# Designing a minibinder against an MmcQ/YjbR family protein

The target is an MmcQ/YjbR family DNA-binding protein from Actinomycetes.

Target sequence: MTSPSDWIEHRRGDGELLGWMRPHGDGFVVIDLLGRECSGELDWFEAETLIEETGIGYLADPYELRLGGCEWVRVRITEVSVSQVRVKLEDWGDVNVPTVEHVLAFPPGDDLRRHEPHKPGM

Starting binder sequence: HLNLTEVFNLFKDYFRSNIKKGELTEKRFDYFIAKYGKLMSPAQLAIFENLLRAQFQKELERYKAAQ

Backbone model:
Amino acid sequence: MTSPSDWIEHRRGDGELLGWMRPHGDGFVVIDLLGRECSGELDWFEAETLIEETGIGYLADPYELRLGGCEWVRVRITEVSVSQVRVKLEDWGDVNVPTVEHVLAFPPGDDLRRHEPHKPGM
Amino acid sequence: HLNLTEVFNLFKDYFRSNIKKGELTEKRFDYFIAKYGKLMSPAQLAIFENLLRAQFQKELERYKAAQ
């Protein structure tokens, strides 16, 4: 499976894919490795600069996956490609917790979100 | 046909060469489209040509300002 035909790949000098620039109006919208728009309309240099400065480190952040439509569980991303996003439930190093993986679409939609420190009322 | 990544890279290389030669003009952009536009589907070309022209105009302004 390949990315949409109007996505222009941007790679680092070592060939590592960092993201895409999608034509929009007179410029580009930046698409991250999860297939998510992360900018408004930028010119060519602005888009390349944002992609380079963003890097790929965000893929190593903690995430949450929504199961059953109402519960969020902590996950880590283990694979990203234009065909799928694979995540593993956090086991916190506990050998008694089975490895549980989920395969998500690309982009994964609203069921996958970055985990942010918070004080929820819920 | 080439994908948009390949065409965009060709465009960048072409216009870097024109800047190095002191030949950045709208006629050179029109030449690029006339010669290399057939490497895209007609639908891609219709959309991508407008985008490339907008980006070219920004480069032309920067080039003129640097003269």

All structures and effects on binding described here come from computational predictions, not from measurements.

## 1. T5E and E59D

What happens when the binder takes T5E in helix 1 and E59D in helix 3? Predicted binding is far weaker, so the starting design stays. Originally, T5 hydrogen-bonds to the backbone of target E9, and E59 rests against target W44. The variant cannot be placed reliably on the target. A new negative charge near E9 or a shorter reach toward W44 could be responsible, but the two cannot be separated.

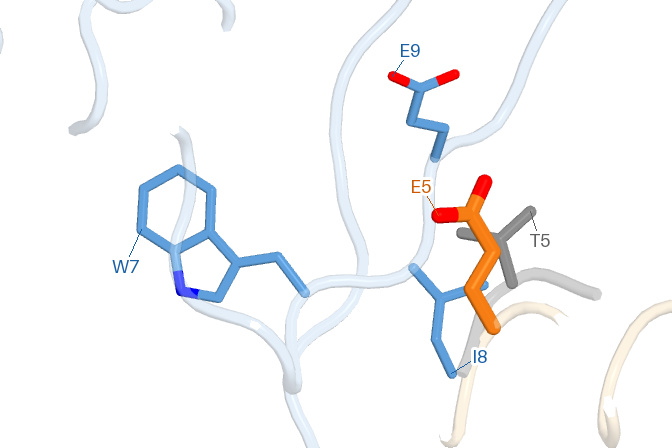
T5E beside target W7, I8 and E9, with the old side chain in gray, the new one in orange and target residues in blue. Dashes in these pictures mark polar contacts in a single prediction; the discussion ignores those that don't recur across predictions.

## 2. K12M

Does it matter if K12M removes a positive charge from helix 1? The mutation is predicted to be neutral and is not kept. Binder K12 lies against target W44 and forms a salt bridge with target E48. Methionine keeps only the tryptophan contact, which suggests that the salt bridge is dispensable when a long nonpolar chain remains.

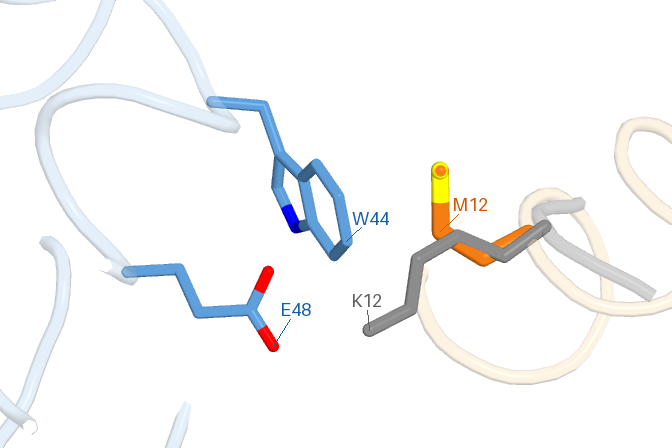
K12M with target W44 and E48.

## 3. K58Y

How does an aromatic ring fare in helix 3, as in K58Y? Computed binding goes down, and lysine stays. Binder K58 sits against target D43, an acidic loop residue that may suit a flexible, positive neighbor better than a bulky ring. This is tentative, because the variant's position on the target is uncertain.

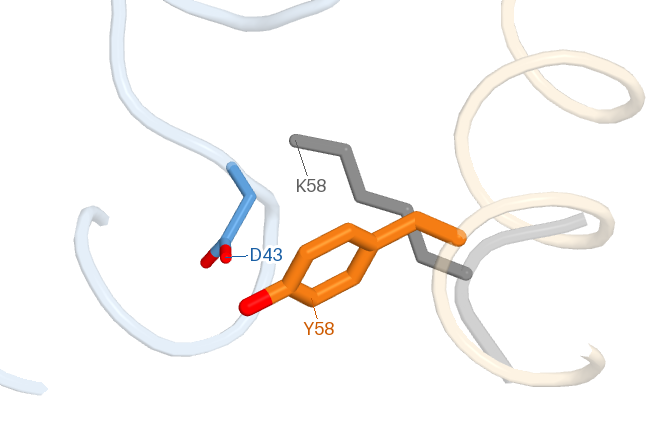
K58Y next to target D43.

## 4. L4P

What does L4P do at the beginning of helix 1? It is predicted to strengthen binding, and this variant becomes the best design so far. Leucine and proline both touch target D6, so the contacts do not explain the gain. Proline is often tolerated in the first turn of a helix, where its missing amide hydrogen costs little.

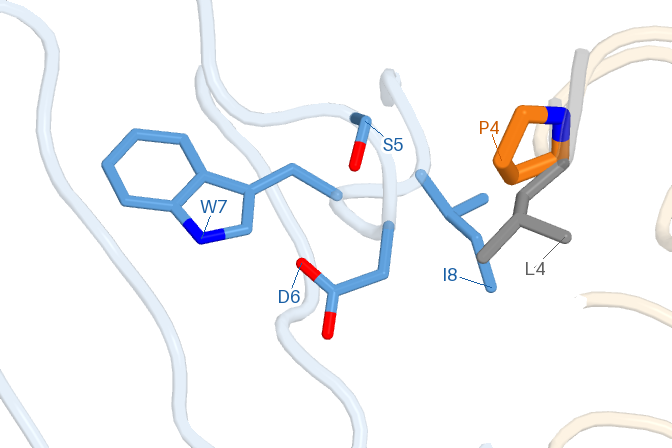
L4P alongside target S5, D6, W7 and I8.

## 5. L51V

With P4 in place, what follows from shortening a helix 3 side chain through L51V? Predicted binding is much stronger, and V51 joins P4 in the best design so far. Valine meets the same target residues as leucine: P23, D26, G27 and F28. Meanwhile, binder F48 gains a contact with target D6. The smaller side chain may let the helix settle more snugly against the target.

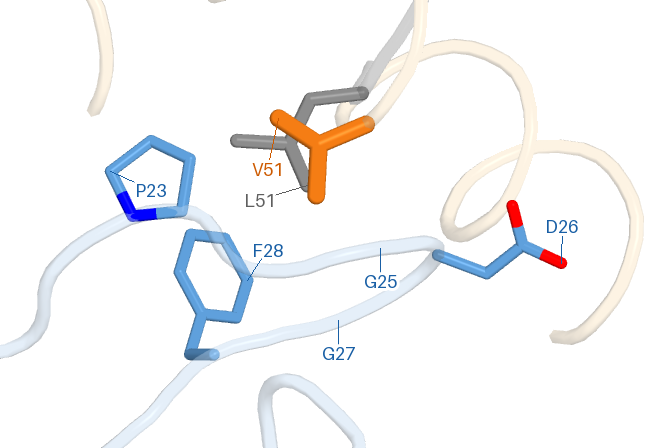
L51V among target P23, G25, D26, G27 and F28.

## 6. F48Q

One helical turn away, what is the effect of the polar replacement F48Q? It is predicted to weaken binding and is set aside. Binder F48 spans target D6, I8 and P23, whereas glutamine only grazes I8. The broad ring probably covers the nonpolar isoleucine and proline in a way that an amide cannot.

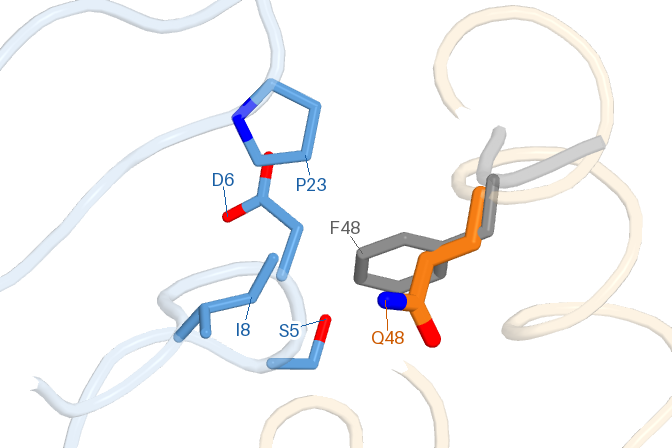
F48Q with target S5, D6, I8 and P23.

## 7. F8N and E59Q

How does the binder respond to two new amides, F8N in helix 1 and E59Q in helix 3? Computed binding drops, so neither is carried forward. Binder F8 nestles among target I8, M21, F28 and W44, but asparagine reaches only I8. Binder position 59 also trades its contact with W44 for a faint one with target D43. Losing the ring from that hydrophobic patch is a plausible cause, though this variant does not isolate it.

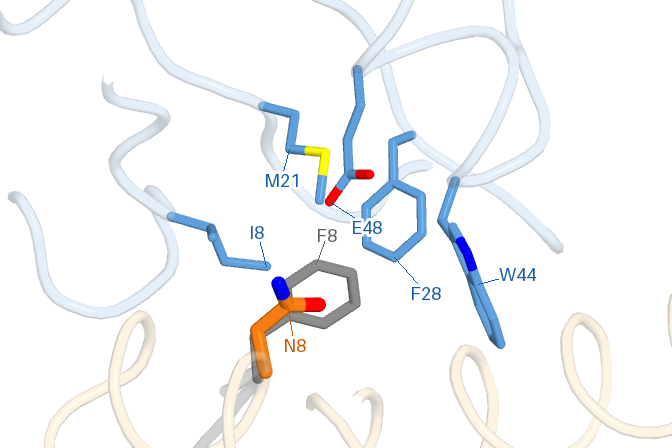
F8N facing target I8, M21, F28, W44 and E48.

## 8. Q44Y

What comes of enlarging a side chain early in helix 3 with Q44Y? The mutation is predicted to be deleterious, and glutamine stays. Binder Q44 only brushes target S5, while tyrosine makes fuller contact with it. Farther along the helix, however, binder E59 loses its contact with target W44. The ring may shift the helix, gaining a little locally at a greater cost elsewhere.

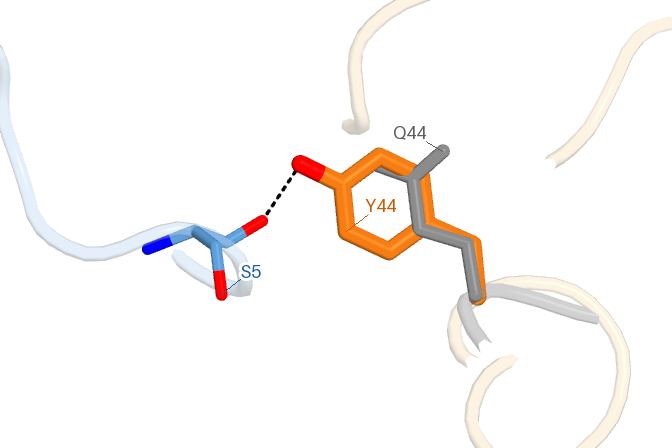
Q44Y near target S5.

## 9. V51M

What if V51M puts a longer, flexible side chain at binder position 51? Computed binding goes down sharply, so valine is retained. Methionine still touches target P23, G27 and F28 but loses D26, and binder F15 in helix 1 loses its contact with target W44. Together with the leucine result, this suggests a tight space where extra length disturbs both binder helices.

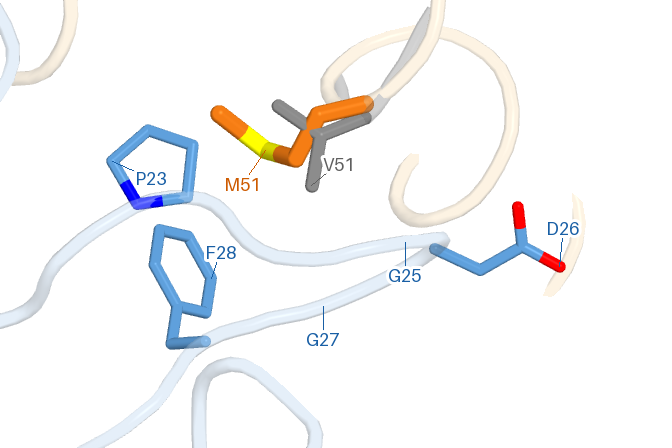
V51M against target P23, G25, D26, G27 and F28.

## 10. V51T

And V51T, which keeps valine's shape but introduces a hydroxyl? Predicted binding is about the same, and V51 stays. Threonine contacts target P23, G27 and F28, giving up D26 but hydrogen-bonding to the backbone of G25. Binder P4 gains a contact with target S5, and binder Q55 a hydrogen bond to target D43, with no net benefit. Across the four residues tried here, compact shape seems to matter more than hydrophobicity.

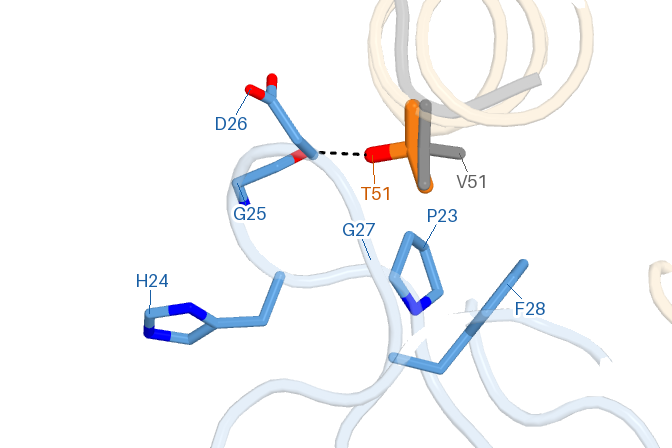
V51T beside the target stretch from P23 to F28, including G25.

## 11. A54I

Does added bulk one turn farther along helix 3, through A54I, change anything? Computed binding holds roughly level, and alanine is kept. Both side chains lean on target D26, and in the variant binder Q55 gains a hydrogen bond to target D43. Position 54 appears to have spare room, with little reward for filling it.

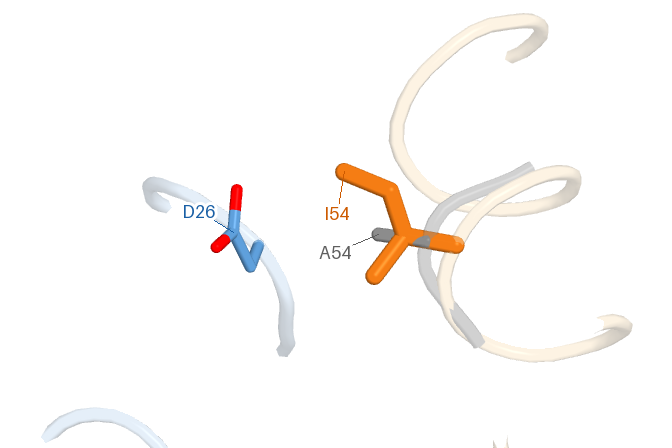
A54I next to target D26.

## 12. L52F and E59Q

What do L52F and E59Q do together in helix 3? The pair is predicted to be neutral and is not adopted. Binder L52 has no consistent target contact, and phenylalanine merely skims target F28. Binder Q59 keeps the contact with target W44 and adds F45, while binder P4 loses target D6. Seeing E59Q tolerated here points toward F8N as the trouble in variant 7, although opposing effects could be canceling.

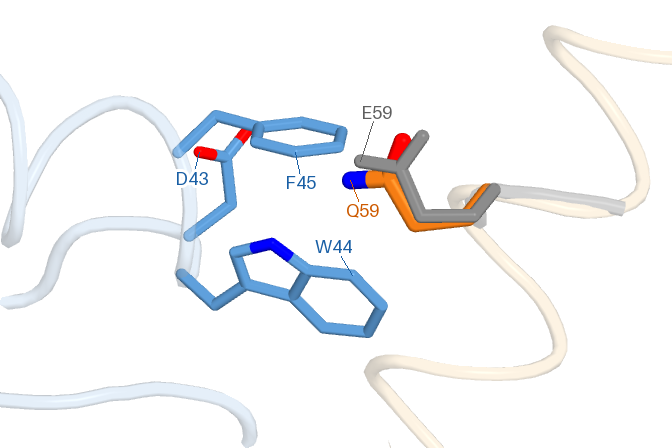
E59Q with target D43, W44 and F45.

## 13. F48K

How does a positive charge fare at binder position 48, with F48K? Predicted binding is much weaker, and phenylalanine remains. Lysine stays in touch with target D6, without forming a salt bridge, and loses target I8 and P23. As with glutamine, the likely cost is lost nonpolar packing, perhaps compounded by partly burying a charge.

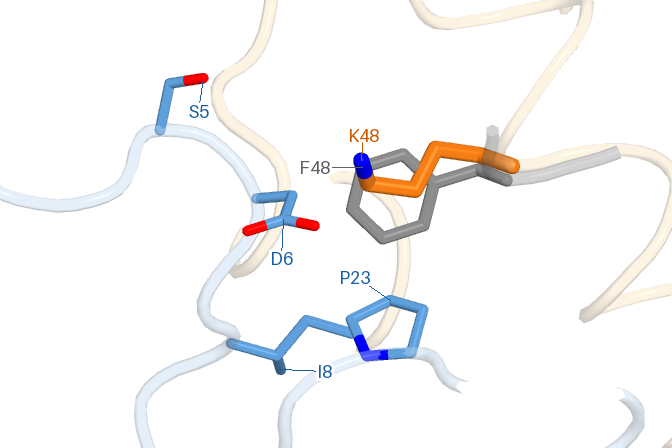
F48K facing target S5, D6, I8 and P23.

## 14. P4G

What if P4G removes the side chain at binder position 4 altogether? Computed binding is essentially unchanged, so proline stays. In place of proline's contact with target D6, glycine makes a backbone-to-backbone hydrogen bond with target S5. Binder N50 also gains a hydrogen bond to the backbone of target G25. These bonds may offset the lost packing and glycine's greater flexibility.

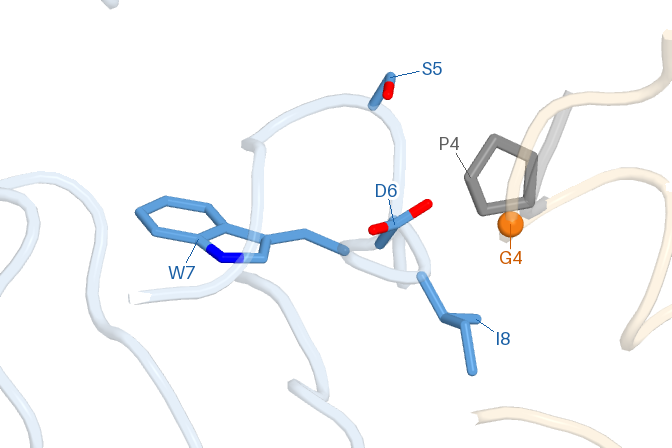
P4G alongside target S5, D6, W7 and I8.

## 15. P4A and F15V

What is the result of two smaller residues in helix 1, P4A and F15V? Computed binding goes up, and both mutations enter the best design so far. Binder A4 still touches target D6 and binder V15 still touches target W44, so the contacts offer no clear reason. Alanine may favor the helix, or valine may fit more easily beside the tryptophan, but neither mutation is tested alone.

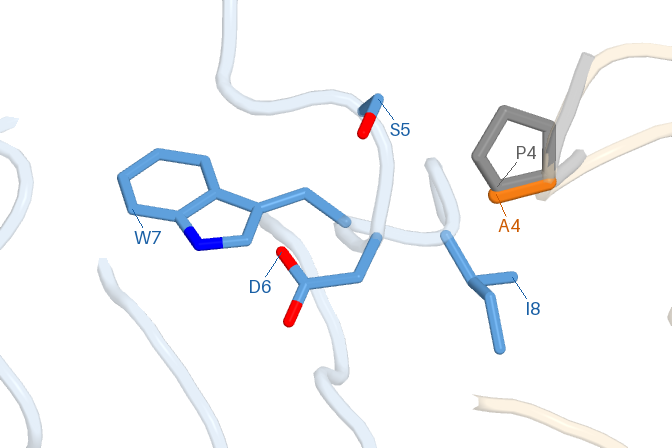
P4A beside target S5, D6, W7 and I8.

## 16. T5K

With A4, V15 and V51 in place, what does T5K do in helix 1? It is predicted to weaken binding, and threonine stays. Lysine lies against target E9 and forms a salt bridge with it, but gives up threonine's hydrogen bond to the E9 backbone. It also brings a positive charge close to target R11. The lost bond and the repulsion probably outweigh the new ion pair.

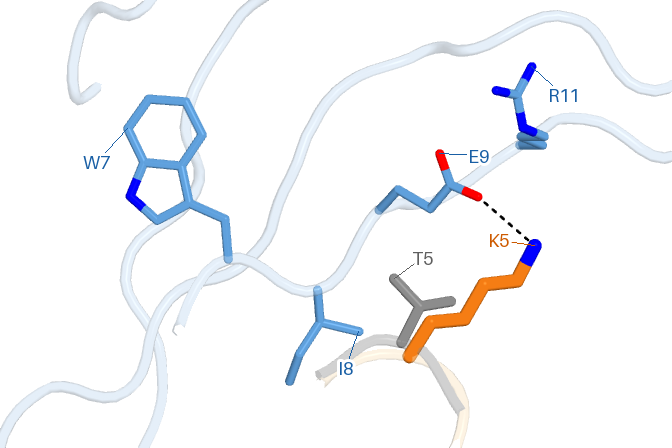
T5K with target W7, I8, E9 and R11.

## The final design and what the target favors

The best design overall is variant 15. It differs from the start by L4A, F15V and L51V, and its predicted binding is far stronger, with a confidently modelled interface.

Final binder sequence: HLNATEVFNLFKDYVRSNIKKGELTEKRFDYFIAKYGKLMSPAQLAIFENVLRAQFQKELERYKAAQ

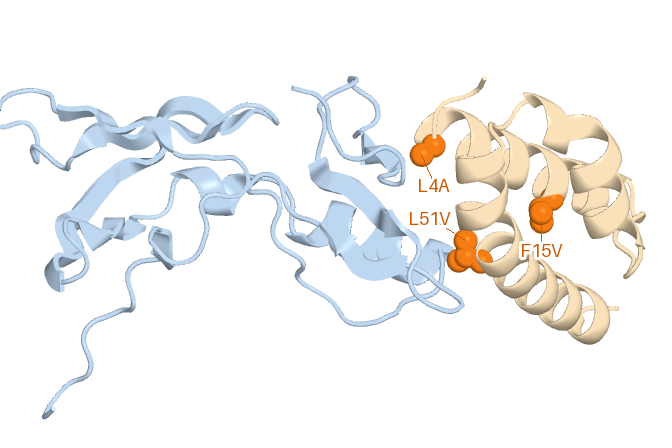
The final complex, with the target in pale blue, the binder in pale orange and the side chains that differ from the start as orange spheres.

The predictions favor a binder that covers the target's nonpolar surface with two phenylalanines: F8 against target I8, M21, F28 and W44, and F48 against target D6, I8 and P23. The evidence is firmer for F48, which is mutated on its own. Binder position 51 does best with a compact, branched side chain, valine or threonine, beside the target loop between P23 and F28.

Binder F11, K12, V15, Q55 and E59 surround target W44, and the charge on K12 appears optional. Binder T5 and Q55 supply hydrogen bonds to the target backbone, although Q55 is never varied. At binder position 4, the predictions lean toward residues smaller than leucine, while position 54 accepts alanine or isoleucine.

In the binder, the predictions disfavor leucine or methionine at 51, polar replacements at 48 and probably 8, tyrosine at 44 or 58, and lysine or possibly glutamate at 5. On this target, a close fit appears to count for more than extra hydrogen bonds or salt bridges.